Stepwise replacements in a minibinder against a Miniimonas ester cyclase

The target is an ester cyclase from Miniimonas, and the sequence used may be one domain of it.

Target sequence: MAAFALVVPRWNAHDVPGILAHYDDEIVWHDVAAGRRYRGKAEVGAYLERLMAGLPDLTLEVTQRLPRGRFVAEEYVIRGTHAGTLFGLPPTGRRLEIRCLSVVEFRDGKLLEDHFSFDVASVLHQAGLLPPLTVADTALGGAALRLAVGVTRRADTARAAIGALLALLGTAHLRRTTHHARPITPKEHR

Starting binder, 93 residues: KKKIKLTKEEQEIIDEIMEKYGNLNPDNPEQQDFAVLISAHYDPDTGTITMSEEEAEEMAAFAKEIAKKNPEAAKDFEKAAKLFERLAKRAKQ

Here is the predicted structure of the unmutated complex.
């Protein structure tokens, strides 16, 4: 019966136009983990389409709501199989269960703003790209993490030294072209 | 839809619903659903609620259903039903 209850069925039907119909024309999504904003229905819609292409069997379950004034805090779970490219991550075939928090602001019966967060490390672990955090509690896991930090620090130092040498030779612009590949960007949003 | 200015008394009814019934009650989840619906339409900073006549009528009917099913909350949701009936009339004008 409720307008917000009608949004969840639209998510579970993968009905992007139906989802967007519940949004204010000035909607802003804040992806807190990525530090990115999506403004307006076109950008949010494109995000939704990419999310659903990455998880073609996506389901959304709201597990908690806390309404206060024109705001609602929500806990929800997005579940799906990583069967398509998900924000640049090639399909892993892994089942994902993504636990999310959102603070949602409404205006005039429409969703105006959403600040959503999820645990990126958990998603990467489920996708097979990161060991579980509990591996750090073992002697071997702890030693491996300390070694990896040491390698990272040496690599950063080496990059800084190479950049300084290239700047002395008048080739500072080359540093941009030798920069390492960007890290995998997590893509779980409402 | 119309943006309707609430009286102080009307705001108190809404604020009481939000305070008393905003938390999840597993035995009566519709109470929280009603409070979340209010959040979608109510701006406490301006004391306004934005609804069509049809939306306000649906809220009144929902409040009546909650009152019928939940004797312990019946008085509060009967007040809410009367409020939304009045809001429906104002949304029509």

The target site spans the strands and loop from Val62 to Val72, a second patch from Phe106 to Lys110, and the amino terminus. The binder meets it mainly with its second helix and the loop that follows. Every structure and every effect on binding described here is computed, not measured.

Step 1 is Ser39→Gly, in the binder's second helix. The serine hydrogen-bonds to the backbone of target Gly69 and rests against Arg70. Predicted binding is weaker than in the starting design, which is retained. The variant has no reliable bound arrangement. Losing the hydroxyl probably matters, and glycine may also loosen the helix.

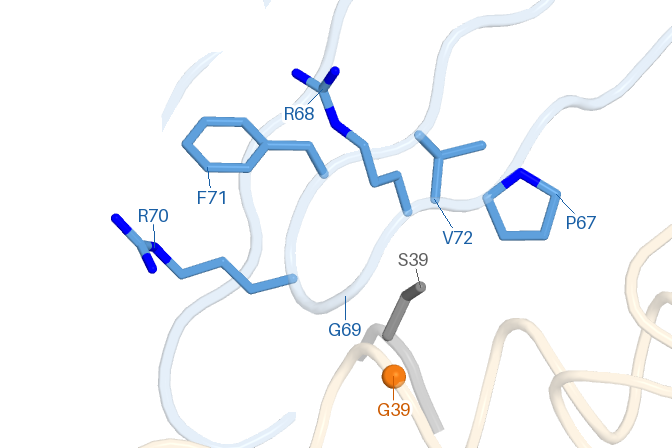
Ser39→Gly near target Gly69 and Arg70, with the old side chain gray, the new one orange and target residues blue. The close-ups each come from a single predicted structure, whose polar contacts are dashed; the text goes by what most predictions agree on, which may be fewer bonds.

Step 2 is Asp15→Glu, at a first-helix position without lasting target contact. The replacement is predicted to leave binding about unchanged and is not kept. Glutamate also makes no persistent contact, which likely explains the indifference, although binder Asp33 gains a salt bridge to target Arg65.

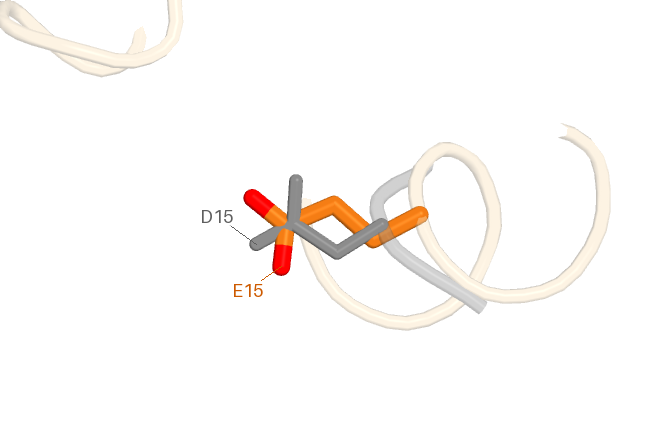
Asp15→Glu, with no target residue near enough to draw.

Step 3 is Gln32→Val, in the second helix. The glutamine lies against target Arg65 and hydrogen-bonds to its backbone. The computed result is better, making this the best design so far. Valine gives up that bond but touches both Arg65 and Pro67. Binder Gly22 gains a backbone hydrogen bond to target Arg68, while binder Leu24 gains one to Gln64 and contacts Thr63. A compact nonpolar side chain may let the neighboring loop settle onto the target.

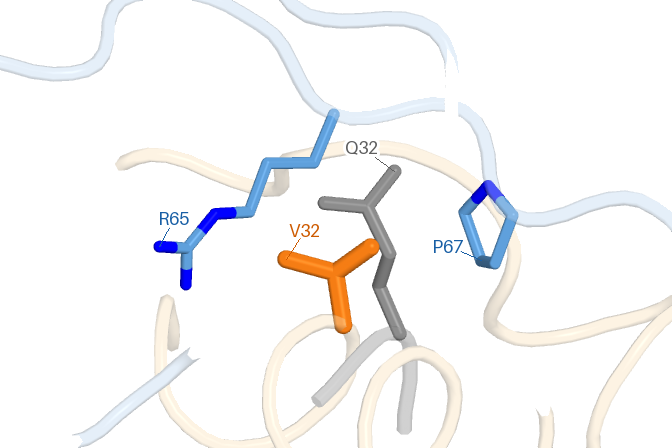
Gln32→Val beside target Arg65 and Pro67.

Step 4 is Val36→Leu, one helical turn along, where valine nestles among target Arg65, Pro67 and Val72. Modelled binding is much weaker than in the best design so far, so valine stays. No dependable placement emerges. Leucine is also nonpolar, so its extra length and different branching are the likely problem.

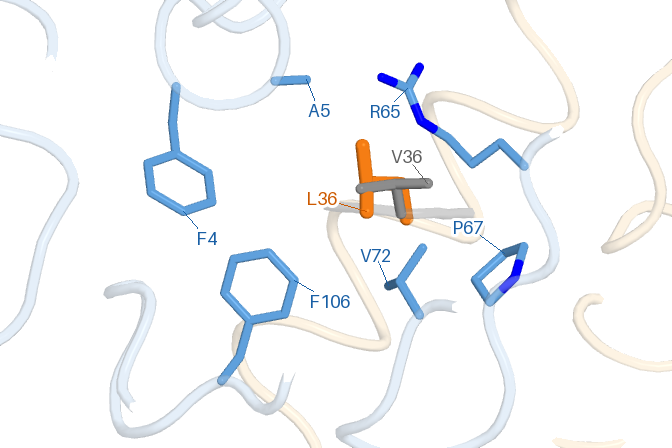
Val36→Leu among target Arg65, Pro67 and Val72.

Step 5 is Leu24→Val. This binder loop residue contacts target Thr63 and Gln64, with a backbone hydrogen bond to the latter. The replacement is predicted to make a poorer binder and is dropped. Valine still touches Gln64 but loses the bond and Thr63, and binder Val32 leaves target Pro67. Leucine's reach seems to help seat the loop.

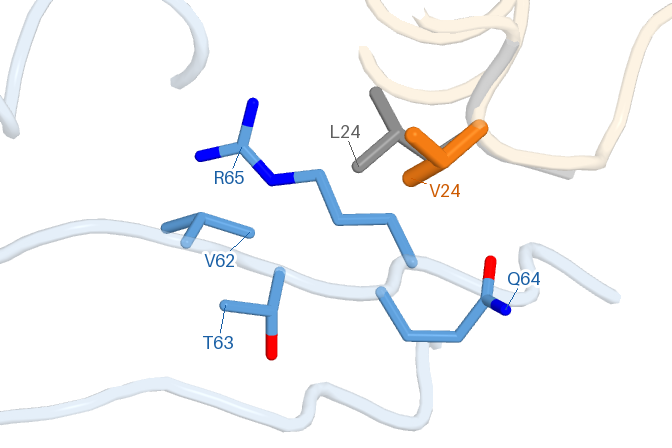
Leu24→Val beside target Thr63 and Gln64.

Step 6 is Ala40→Tyr, in the second helix. Alanine sits against target Phe106 and Gly109, and its backbone hydrogen-bonds to that of Gly109. The prediction is far worse, so alanine stays. The complex cannot be modelled with confidence. Where backbones approach this closely, there is probably no room for a ring.

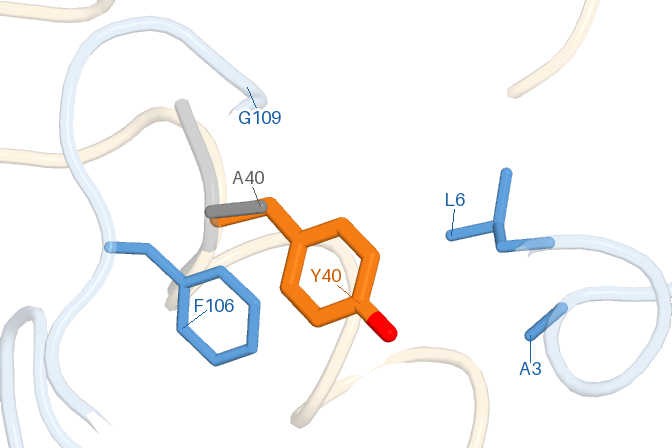
Ala40→Tyr near target Phe106 and Gly109.

Step 7 combines Lys1→Arg, Met18→Ala, Asn23→Leu and Asp45→Ser. Beforehand, binder Lys1 hydrogen-bonds to the backbone of target Asp108, Met18 lies on Pro67, Asn23 grazes Gln64 through Leu66, and Asp45 forms a salt bridge with Arg70. Predicted binding is much weaker, and the set is discarded. Arg1 keeps its bond and Leu23 contacts target Leu66. Ala18 leaves Pro67 and makes a backbone hydrogen bond to Arg68, while binder Gly22 loses its own. Ser45 only brushes Arg70. The lost packing and salt bridge are plausible causes, but no single replacement can be blamed.

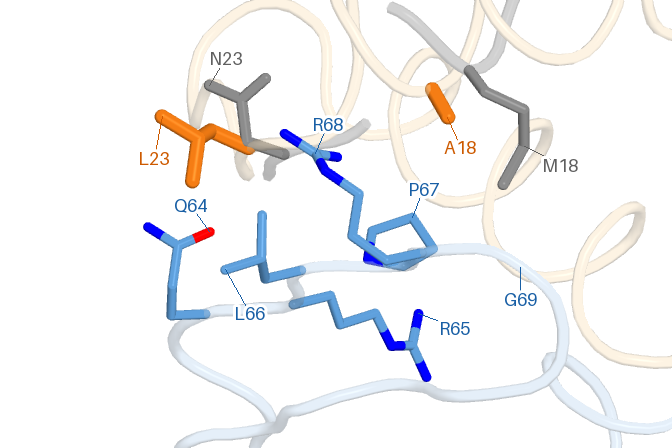
Asn23→Leu and Met18→Ala along target Gln64 through Gly69.

Step 8 is Ser39→Tyr, replacing the serine bonded to the backbone of target Gly69. It is predicted to make a far poorer binder and is not kept. No trustworthy complex results. Tyrosine has a hydroxyl too, but on a bulky ring that probably holds it too far out.

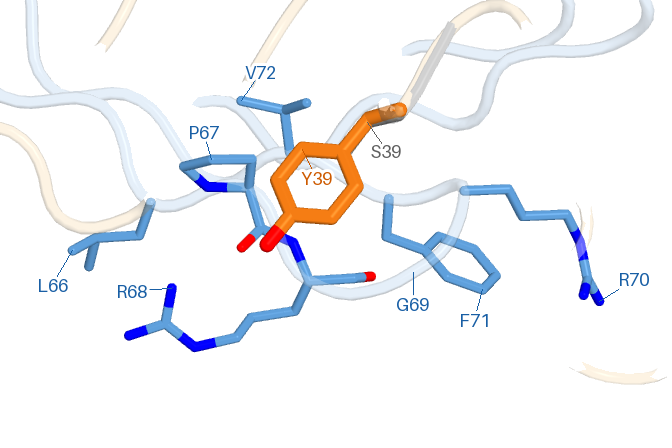
Ser39→Tyr, superimposed on the earlier design's pose, near target Gly69 and Arg70.

Step 9 is Ser39→Met, at the same contact with target Gly69. The computed outcome is far worse, and serine remains. The binder's placement is again uncertain. Methionine is flexible but has no hydroxyl, and flexibility apparently cannot offset its length.

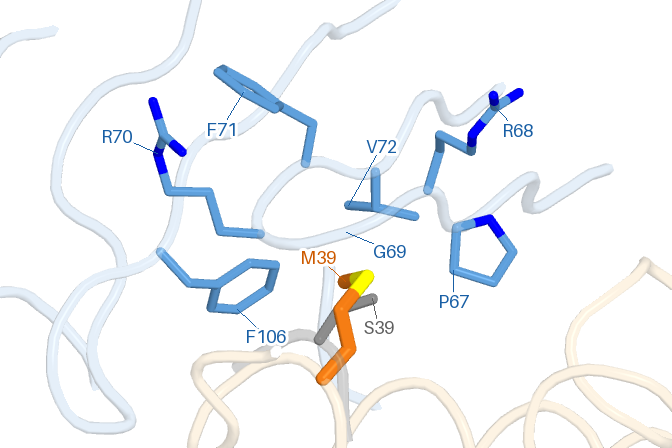
Ser39→Met near target Gly69 and Arg70.

Step 10 is Met18→Phe, in the first helix, where methionine rests on target Pro67. Predicted binding is stronger, and this becomes the best design so far. Phenylalanine keeps Pro67 and also reaches Gly69. Aromatic rings pack well against proline and the exposed backbone at glycine, which likely explains the gain.

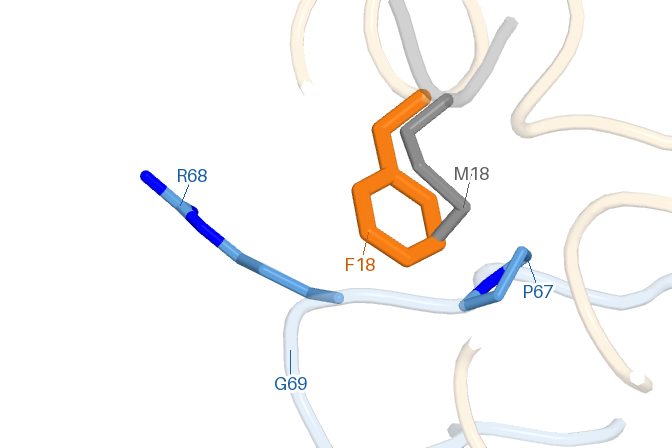
Met18→Phe beside target Pro67, Arg68 and Gly69.

Step 11 is Phe18→His, replacing the ring that covers target Pro67 and Gly69. It is predicted to leave a far poorer binder, so phenylalanine stays. Histidine keeps only Pro67, while binder Glu58 gains contact with target Met1. A smaller, more polar ring seems a poor cover for this patch.

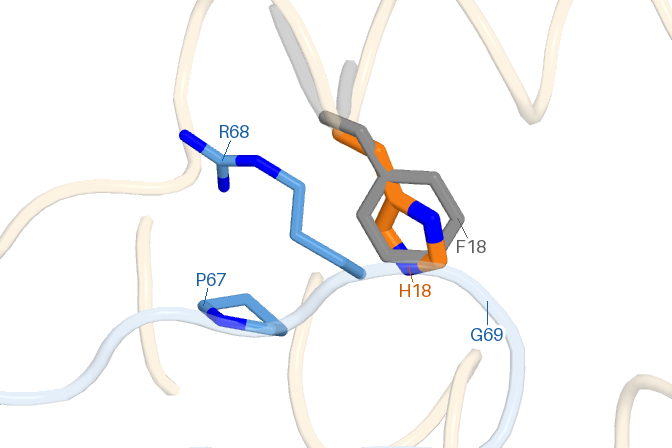
Phe18→His beside target Pro67 and Gly69.

Step 12 is Ser39→Phe. In the best design so far, the serine bonds to target Gly69 and leans on Arg70. The prediction comes out far worse, and the replacement is dropped. There is no convincing bound arrangement. As with tyrosine, the ring probably crowds the target loop.

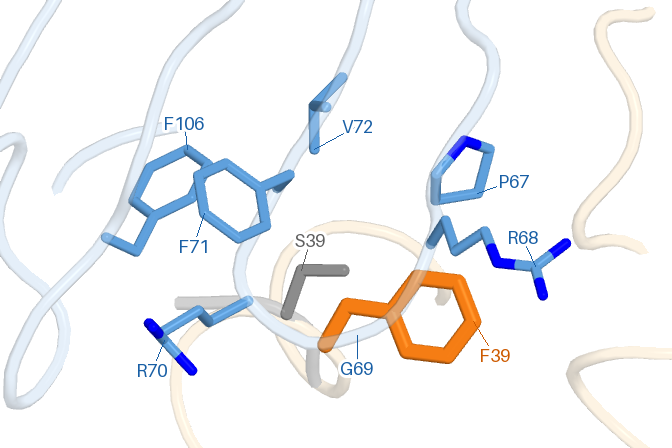
Ser39→Phe near target Gly69 and Arg70.

Step 13 is Ser39→Ile, at the same contacts with target Gly69 and Arg70. Modelled binding is much weaker, so serine is retained. This variant also lacks a reliable placement. The series suggests that losing the short hydroxyl side chain is costly and adding bulk costlier still.

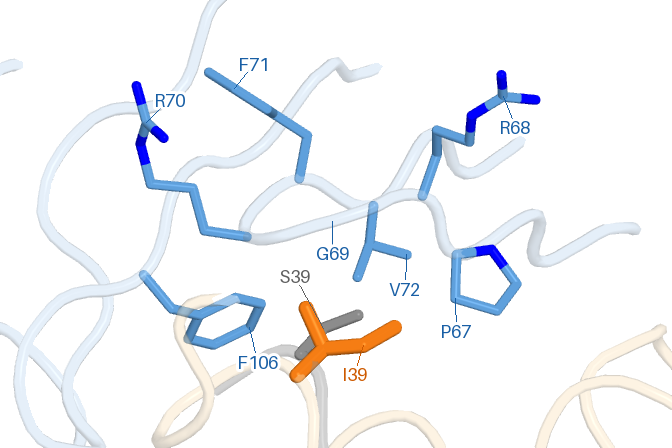
Ser39→Ile near target Gly69 and Arg70.

Step 14 is Asp33→Met, in the second helix, where aspartate now forms a salt bridge with target Arg65. It is predicted to give a far poorer binder and is set aside. The complex becomes too uncertain to describe. Methionine cannot pair with arginine's charge, which probably removes an anchor.

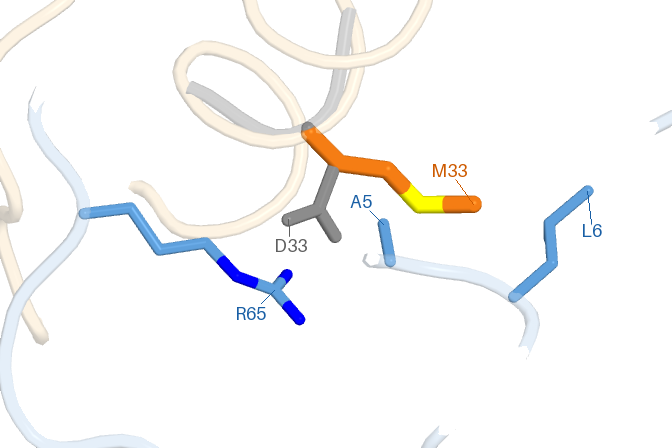
Asp33→Met, superimposed on the earlier design's pose, near target Ala5, Leu6 and Arg65.

Step 15 is Val32→Glu, where valine contacts target Arg65 and Pro67. The computed result is far worse, so valine stays. Like the original glutamine, glutamate touches Arg65 and bonds to its backbone, but it misses Pro67 and forms no salt bridge. Binder Leu24 loses its bond to target Gln64, and binder Ala40 its packing against Gly109. This spot seems to prefer nonpolar contact, even beside an arginine.

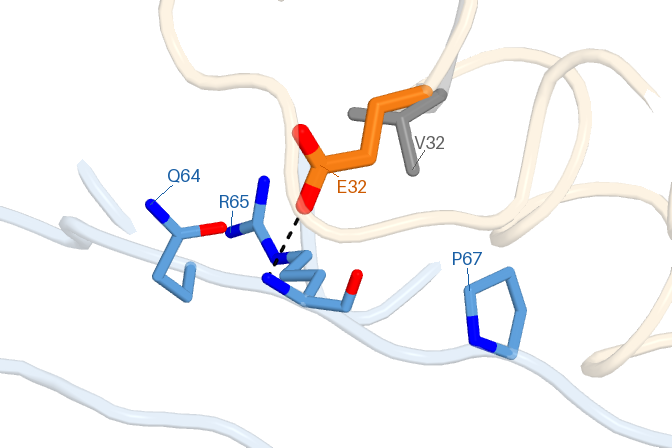
Val32→Glu beside target Gln64, Arg65 and Pro67.

Step 16 combines Lys1→Met, Glu19→Asp, Asp27→Lys and Lys64→Arg. Binder Lys1 hydrogen-bonds to the backbone of target Asp108, while the others have no lasting target contact. Predicted binding is stronger, and the set is carried forward as the best design so far. Met1 lies against Asp108 in place of the bond, and Asp19, in the first helix, forms a salt bridge with target Arg68. Binder Lys27 and Arg64 make no persistent contact, and Ala40 loses its packing against target Gly109. The new charge pair may help, but no variant isolates it.

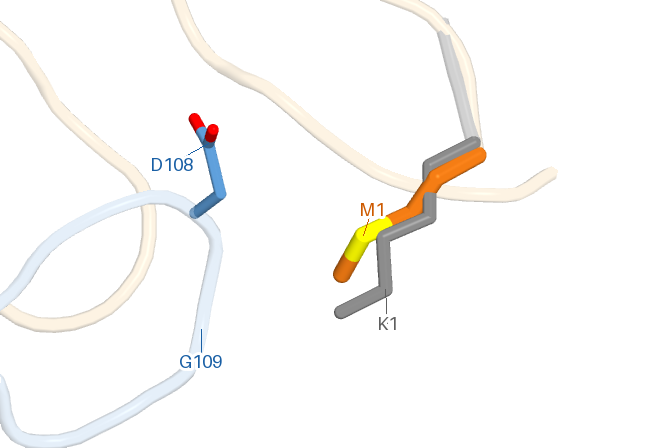
Lys1→Met beside target Asp108 and Gly109.

Step 17 is Phe18→Leu, where the ring now spans target Pro67, Arg68 and Gly69. It is predicted to make a far poorer binder, so phenylalanine remains. Leucine only skims Pro67, binder Ala35 loses Pro67, and binder Ser39 no longer leans on target Arg70. Nonpolar character alone seems insufficient without the ring's reach and flat face.

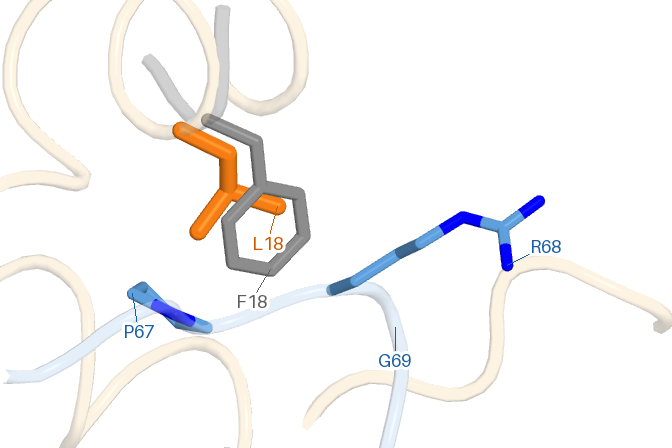
Phe18→Leu beside target Pro67, Arg68 and Gly69.

The best design overall comes from step 16 and carries Lys1→Met, Met18→Phe, Glu19→Asp, Asp27→Lys, Gln32→Val and Lys64→Arg. It is predicted to bind far better than the starting design, with a confidently modelled interface.

Final binder sequence: MKKIKLTKEEQEIIDEIFDKYGNLNPKNPEQVDFAVLISAHYDPDTGTITMSEEEAEEMAAFAREIAKKNPEAAKDFEKAAKLFERLAKRAKQ

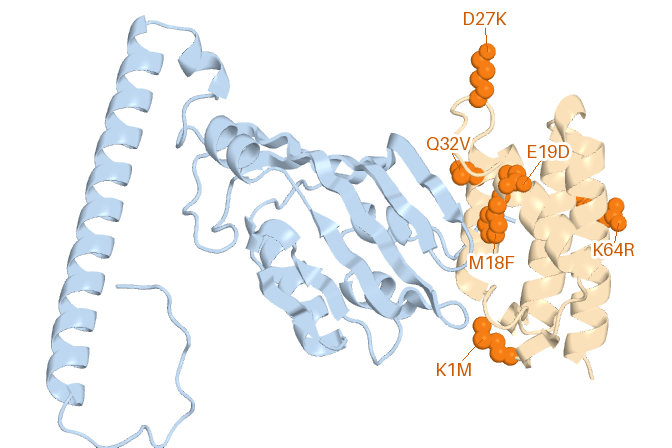
The final complex, with the target pale blue, the binder pale orange and side chains that differ from the start as orange spheres.

Against this target, the predictions favor nonpolar side chains fitted around Pro67: phenylalanine at binder position 18 and compact valines at 32 and 36, with leucine at 24 reaching Thr63 and Gln64. They favor small residues where the binder meets the target's backbone, namely Ser39 bonding to Gly69 and Ala40 beside Phe106 and Gly109. Acidic binder residues face the target's arginines, Asp33 with Arg65, Asp19 with Arg68, and Asp43 and Asp45 with Arg70, though only Asp33 is tested alone. The predictions argue against added bulk at 36, 39 or 40, glycine at 39, valine at 24, histidine or leucine at 18, a long polar or acidic side chain at 32, and a nonpolar substitute for the charge at 33.